Biochemist: The target is a secreted periplasmic protein from Roseobacteraceae: MSSYNRRLFLLSAAALGVPLSGCGFEPVYGPNGAASGLLNKVLVDEPKARESFLLVRELEDRLGRPTAGADYGLSLALQLNERSIGRTVAQVTNRFDVIGSATYALRDLDTKEVRSSGKVSSFTSYSASGSTVSELAAQQDAYERLMVILADRIVVELQAAEVARAS

The starting design is a nanobody: QVQLVESGGGLVQAGDSLRLSCAASGRTFSTFAMGWFRQAPGKERERVASIFTRDGSTDYADSVKGRFTISRDNAKRTLYLQMNTLKPEDTAVYYCAAIDDDGDYYWGQGTQVTVSS

Co-folded model of the target and the binder:
């Protein structure tokens, strides 16, 4: 009856009138978060290319910046492609996919060993049918949204690896 | 060289389910990602769902999250799109696509899905 006990436990948490608006959702770095050991302890490596600056910023926003020295370093390799994916009846190219992959490795700075690693990928899209200014704005917005998605996925993967390690 | 053939389209009622199939031909099913796109008359083609070859992770357009599921069967070299709770706004030609390691897209011929209210 382990599945019954687990499901009853999750439901019974609501019996305390838990004000948790997410009903069992916790922030990655909340008091009971398994990844709390990463907050303010990860030094994200400096971006090597202009396109990875946004990804580094999004990751720093989520992981915090170490103030008294980092326990871990986070390495990143970003690959980006952009391709036309659609046309109107008039066959004008109007829509683009932005394809992104980020390879990451979390390193223990004391032992130099890789603590966890992986690769995350996603898409965003934008339409290019306006002036040069509006097209550039839409393109920039698509790249920014992609970096948010990739950063979120990296943090989820780092969190999952920490949970697995604690088991 | 990837060649893609969609099937499974048709006319259905709102609320119904439909499963699209995309058969990939060739001896190597070696792509970076595969996906389903759709295009209604006079509209831009839009991404519906994608699946990445390396880890099987998936992405969905917001308009189909929770209703559509992309999957692949590597043994049959087939990509699927399970479409549940269909709405009239899902009416479109649905295209299978493969994306190679260079980021180039390869498209199928498309299959029509029509959802009547």
């Amino acid at each position: 009856m382990s599945s019954y006990n687990r499901r009853l436990f999750l439901l019974s948490a609501a019996a305390l009138g838990v004000p948790l608006s997410g009903c069992g959702f916790e922030p990655v770095y909340g008091p009971n978060g398994a990844a709390s050991g990463l907050l303010n302890k990860v030094l994200v490596d400096e971006p090597k290319a202009r396109e990875s600056f946004l990804l580094v910023r999004e990751l720093e926003d989520r992981l915090g910046r170490p103030t008294a020295g980092a326990d871990y370093g986070l390495s990143l390799a970003l690959q980006l492609n952009e391709r036309s994916i659609g046309r109107t009846v008039a066959q004008v190219t109007n829509r683009f996919d932005v394809i992104g992959s980020a390879t990451y490795a979390l390193r223990d700075l004391d032992t130099k060993e890789v603590r966890s690693s992986g690769k995350v990928s996603s898409f965003t899209s934008y339409s290019a049918s306006g002036s040069t200014v509006s097209e550039l704005a839409a393109q920039q917005d698509a790249y920014e949204r992609l970096m948010v998605i990739l950063a979120d996925r990296i943090v989820v993967e780092l969190q999952a690896a920490e949970v697995a390690r604690a088991s | 060289q990837v060649q893609l053939v969609e099937s499974g389209g048709g006319l259905v009622q709102a609320g119904d389910s439909l499963r699209l199939s995309c058969a990939a031909s060739g001896r190597t099913f070696s792509t970076f990602a595969m996906g389903w796109f759709r295009q209604a008359p006079g509209k831009e083609r839009e991404r519906v769902a994608s699946i990445f070859t390396r880890d099987g992770s998936t992405d969905y357009a917001d308009s189909v999250k929770g209703r559509f599921t992309i999957s692949r069967d590597n043994a049959k070299r087939t990509l699927y799109l399970q479409m549940n709770t269909l709405k009239p706004e899902d009416t479109a030609v649905y295209y299978c696509a493969a994306i190679d390691d260079d980021g180039d897209y390869y498209w199928g011929q498309g299959t029509q899905v029509t959802v009547s209210s």

How does it sit?

Structural biologist: It lies across the target's strands. Binder F52 and I99 rest on target F123, while framework F37 and W107 cover target I85. In CDR3, D104 forms a salt bridge with target R83, and Y105 hydrogen-bonds to target D97. Numbering is sequential along each chain, without an antibody scheme. All structures and binding effects here are computed rather than measured.

Biochemist: What does F52->L + G103->S do?

Structural biologist: It ranks about level, so the starting design remains the template, our best so far. Binder L52 keeps target S121 but loses S122 and F123, while binder S103 gains a hydrogen bond to target N81. Losses and gains may cancel.

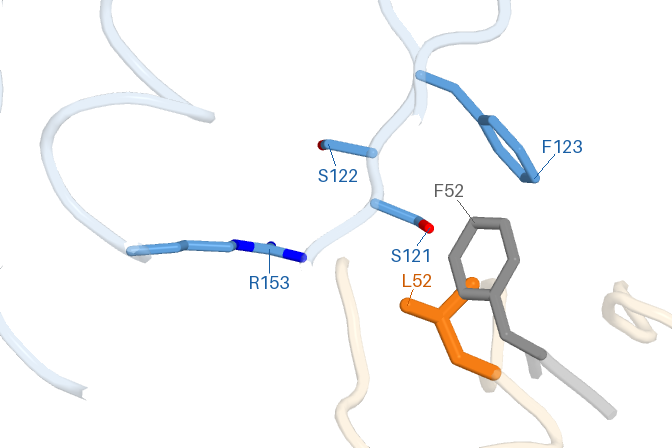
F52->L, with the old side chain gray, the new one orange, and target S121, S122, F123 and R153 blue. Here and below, any dashes link polar atoms that lie close in one sampled model; a bond that most other predictions lack is treated as absent in the text.

Biochemist: And I99->L in the binder's CDR3?

Structural biologist: That ranks lower. Isoleucine touches target F123, but the leucine variant cannot be placed reliably, so no new contacts explain the drop.

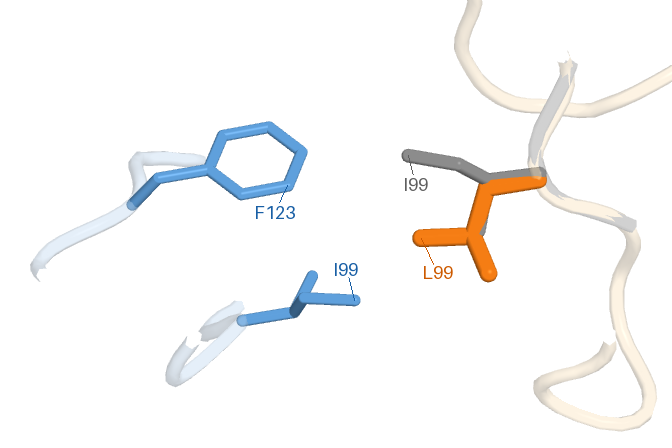
I99->L overlaid on the template's pose, with target I99 and F123.

Biochemist: What about I99->V?

Structural biologist: It is expected to hurt badly. Valine is one carbon shorter and may fall short of target F123, though this pose is also uncertain.

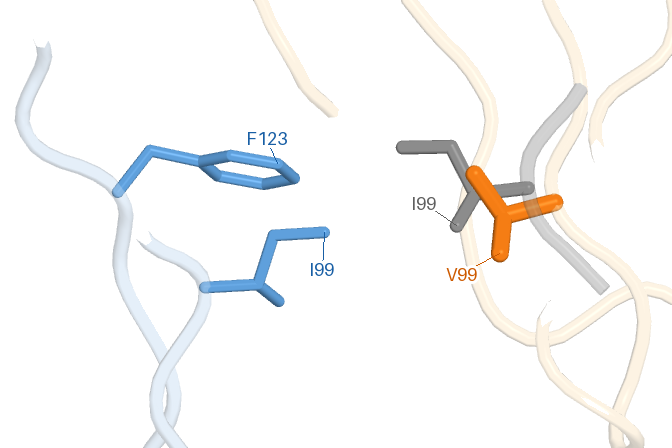
I99->V overlaid on the template's pose, beside target I99 and F123.

Biochemist: How does F52->S + R54->E fare in CDR2?

Structural biologist: It ranks far lower, with no dependable pose. The mutations remove the ring lying against target S121 through F123 and the arginine that hydrogen-bonds to target K119's backbone. Lost packing, reversed charge or both could be responsible.

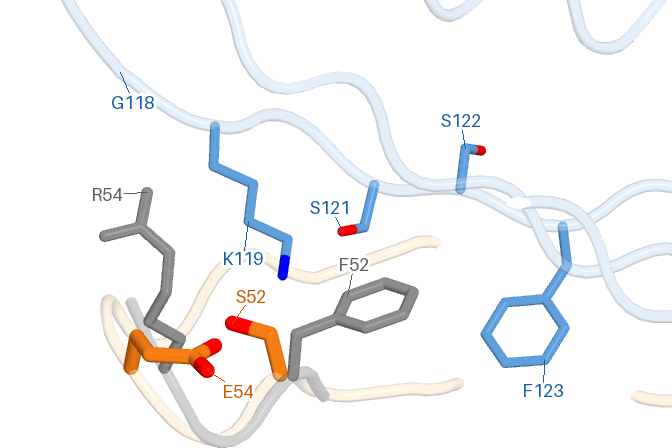
F52->S + R54->E on the template's pose, with target G118, K119, S121, S122 and F123.

Biochemist: And T31->I in CDR1?

Structural biologist: This variant ranks far higher and becomes the template. Neither side chain touches the target consistently, so the effect may be indirect. Binder F32 gains contact with target S122, and binder R54 forms a salt bridge with target E157, although some contacts elsewhere fade.

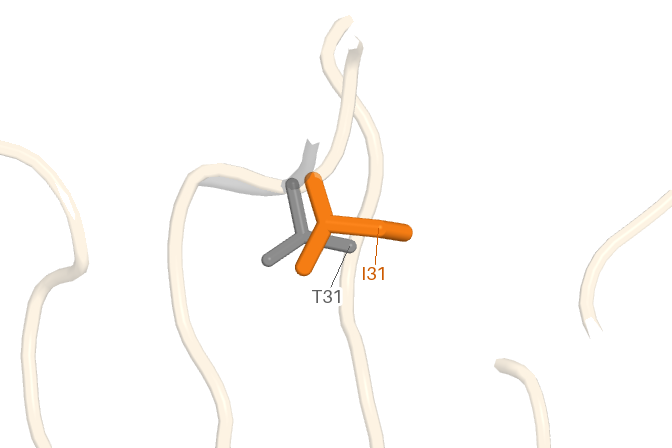
T31->I with the old binder overlaid on the new pose and no target residue close enough to draw.

Biochemist: What happens with S50->P?

Structural biologist: It is expected to hurt. In CDR2, proline presses against target F123, which serine only grazes, but binder A33 loses that same ring. Proline's constrained backbone may disturb its neighbours.

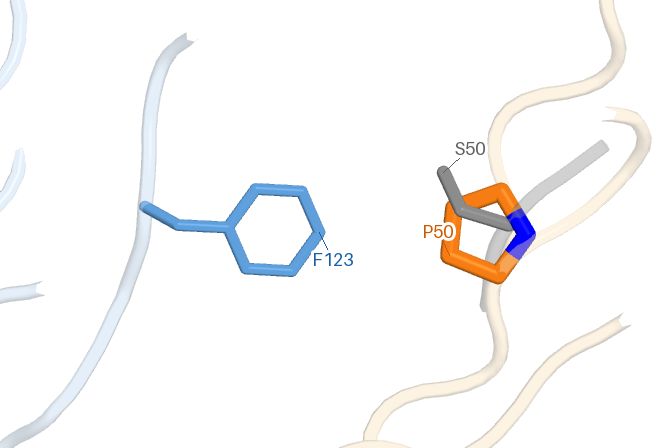
S50->P beside target F123.

Biochemist: How about I99->Y?

Structural biologist: The variant ranks lower. Tyrosine keeps isoleucine's contacts with target I99 and F123 and adds a hydrogen bond to target D97. However, binder Y105 loses target I85, suggesting that the larger side chain unsettles nearby packing.

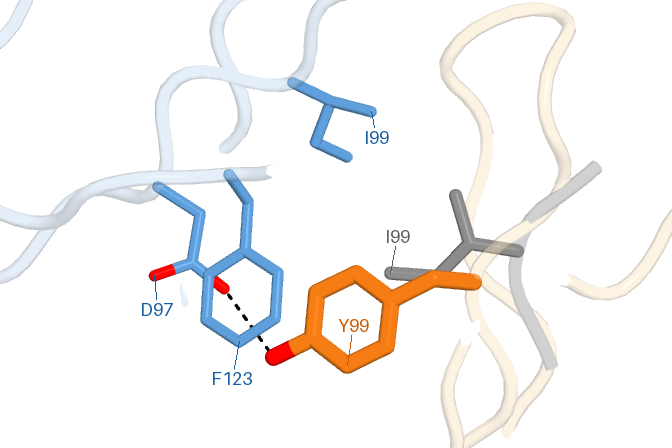
I99->Y with target D97, I99 and F123.

Biochemist: And D102->Y in CDR3?

Structural biologist: It ranks far lower. The aspartate's backbone hydrogen-bonds to target Q79 and N81, whereas tyrosine only brushes target A49, L78 and Q79 in a shifted pose. The ring may pull the loop out of alignment with the strand.

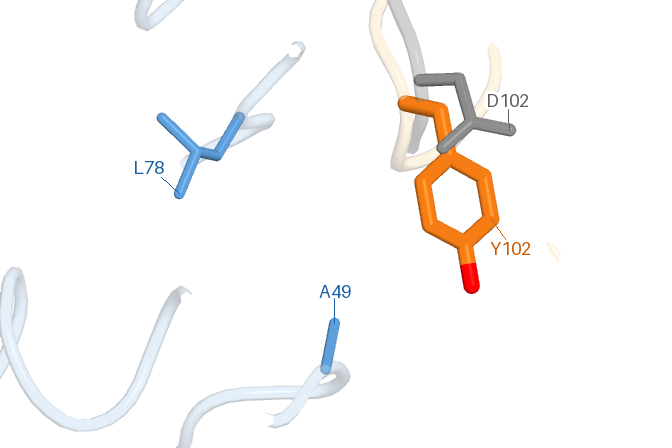
D102->Y near target A49 and L78, with the old binder overlaid on the new pose.

Biochemist: What does F29->D + I99->L give?

Structural biologist: The pair is expected to help, and both mutations join the template. CDR1 position 29 has no persistent target contact before or after, and binder L99 preserves the nonpolar contacts with target I99 and F123. Leucine alone ranks lower in the starting design, so context seems to matter, and neither mutation can take sole credit.

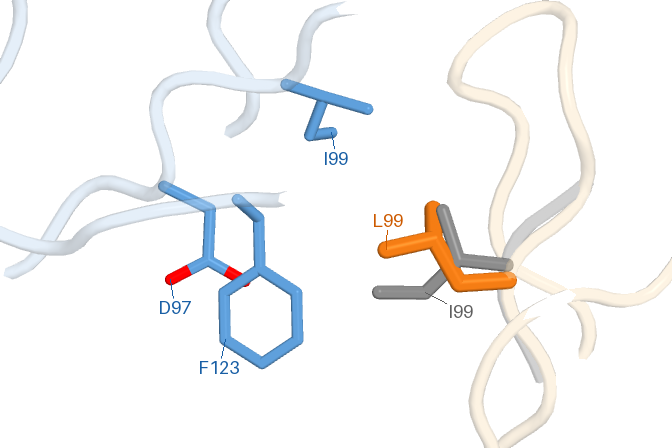
I99->L with target D97, I99 and F123.

Biochemist: Then L99->H?

Structural biologist: That ranks much lower. Histidine keeps target F123 and hydrogen-bonds to target D97, but loses target I99. As with tyrosine, a polar bond seems a poor exchange for a well-fitted aliphatic side chain.

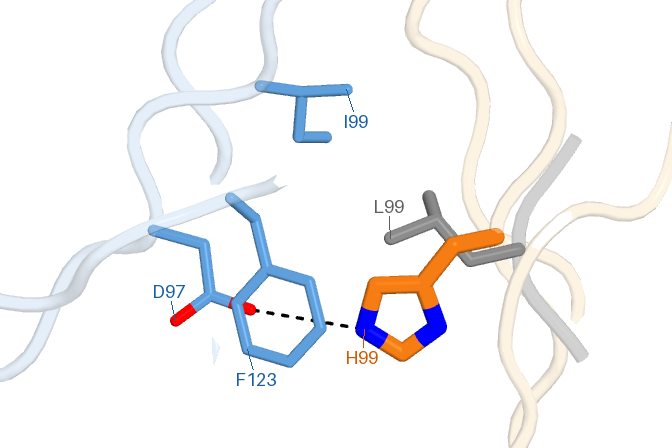
L99->H beside target D97, I99 and F123.

Biochemist: What about G103->R + D104->S?

Structural biologist: Together they are expected to hurt greatly. Arginine adds contacts with target Q79, L80, N81 and I99, but serine gives up the salt bridge to target R83, and binder D102 loses its backbone bond to target N81. Either mutation could be responsible.

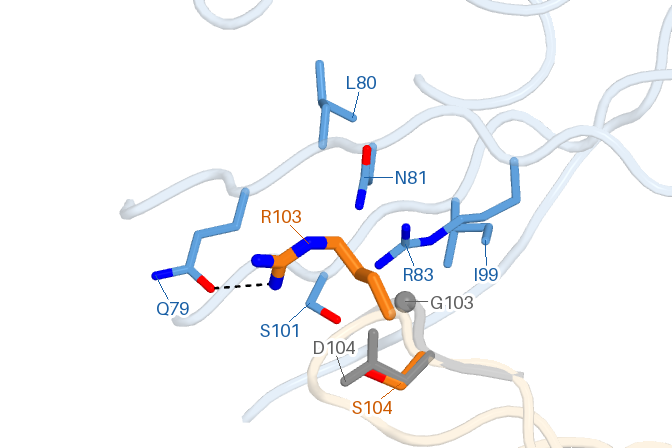
G103->R + D104->S with target Q79, L80, N81, R83, I99 and S101.

Biochemist: And Y105->F?

Structural biologist: It ranks far lower and has no reliable pose. Tyrosine lies against target R83 and I85 while hydrogen-bonding to target D97. Phenylalanine lacks only the hydroxyl, which suggests that this bond matters.

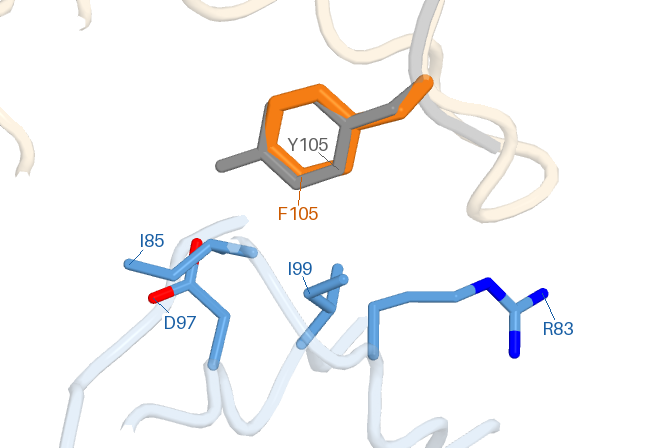
Y105->F on the template's pose, with target R83, I85, D97 and I99.

Biochemist: How does R54->S compare?

Structural biologist: Its rank is essentially unchanged, and the template stays. Serine loses the salt bridge to target E157 and merely skims target R153, so that bridge looks dispensable.

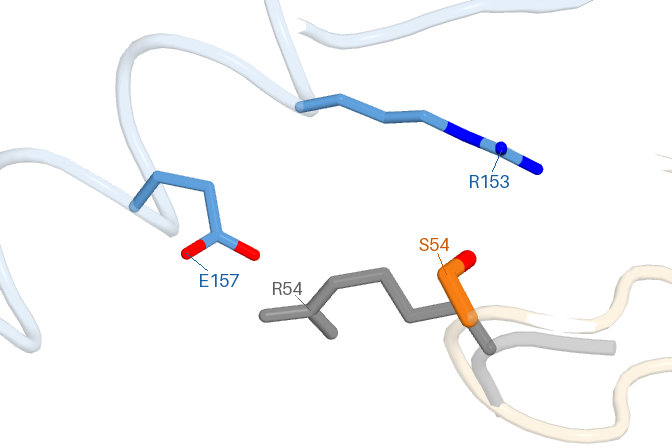
R54->S near target R153 and E157.

Biochemist: And D29->S + R54->S?

Structural biologist: This is expected neither to help nor to hurt, so neither mutation is kept. Binder S54 trades the bridge for a hydrogen bond to target R153. Binder position 29 still makes no lasting contact, and its negative charge seems unnecessary.

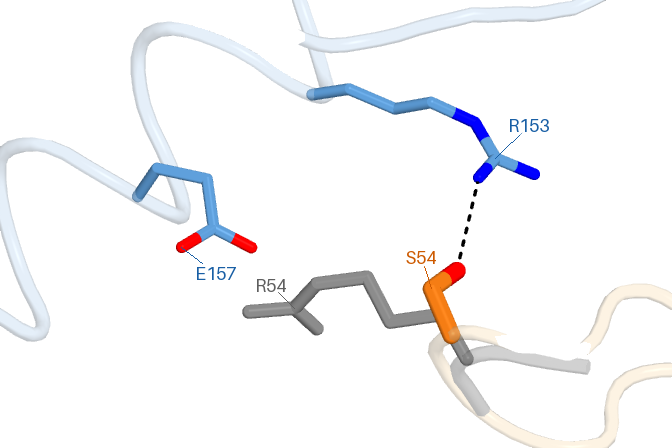
R54->S in the paired variant, with target R153 and E157.

Biochemist: What does D104->F do?

Structural biologist: It ranks about the same, leaving the template in place. The salt bridge to target R83 disappears, and phenylalanine meets target A34 and A35 in a different pose. That says little about whether the template's pose can spare the bridge.

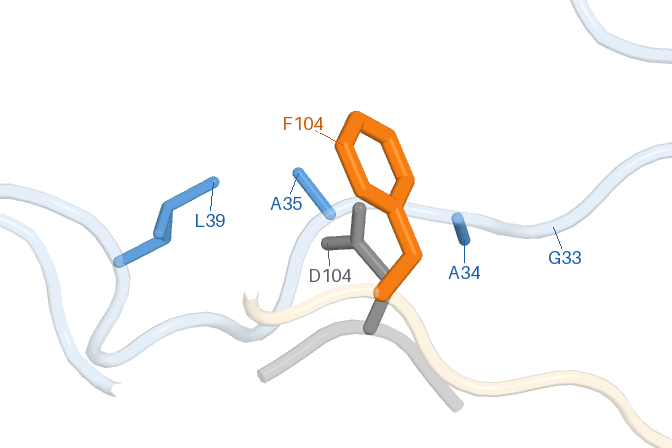
D104->F with target G33, A34, A35 and L39, the old binder overlaid on the new pose.

Biochemist: And Y105->D?

Structural biologist: It is expected to hurt severely, and its placement is uncertain. Aspartate removes the ring that meets target R83 and I85, and its charge might repel target D97.

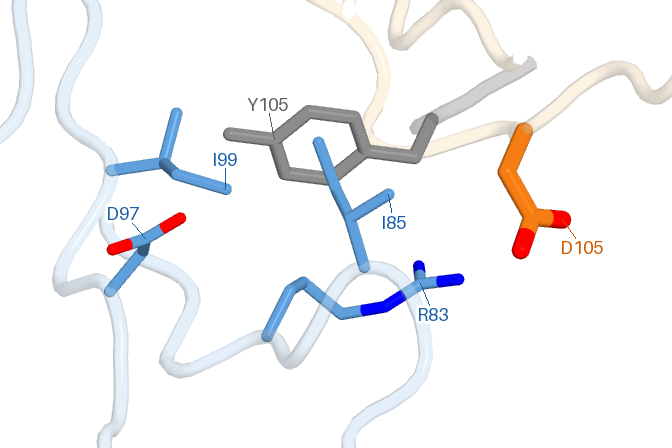
Y105->D with target R83, I85, D97 and I99.

Biochemist: Which design is best overall?

Structural biologist: The one carrying F29->D + T31->I + I99->L, which ranks far higher than the start and has a confidently predicted interface: QVQLVESGGGLVQAGDSLRLSCAASGRTDSIFAMGWFRQAPGKERERVASIFTRDGSTDYADSVKGRFTISRDNAKRTLYLQMNTLKPEDTAVYYCAALDDDGDYYWGQGTQVTVSS

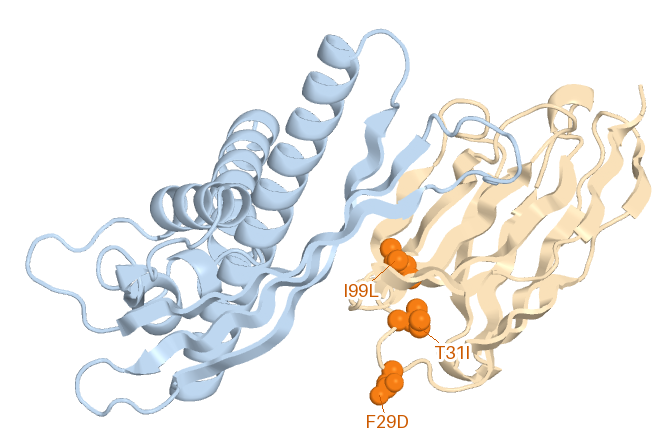
The final complex, with the target pale blue, the binder pale orange, and the side chains from F29->D + T31->I + I99->L as orange spheres.

Biochemist: So what does this target want from a binder?

Structural biologist: The predictions favor covering the exposed nonpolar side chains of target I85, I99 and F123 while pairing with the polar groups around them. Binder F32, F37 and F52 supply aromatic surfaces, though none is varied alone. Binder position 105 favors tyrosine, with a ring for target R83 and I85 and a hydroxyl for target D97. Binder position 99 favors isoleucine or leucine, depending on the surrounding sequence, and position 31 favors isoleucine over threonine despite having no steady contact.

In the best model, the backbones of binder D102 and G103 bond to target N81 and R83, and binder D104 complements the charge of target R83. Binder position 54, by contrast, tolerates serine. The predictions favor avoiding valine, histidine or tyrosine at binder position 99, phenylalanine or aspartate at 105, proline at 50 and tyrosine at 102, along with F52->S + R54->E and G103->R + D104->S. An added contact is not expected to help much here if established packing or backbone bonds are lost with it.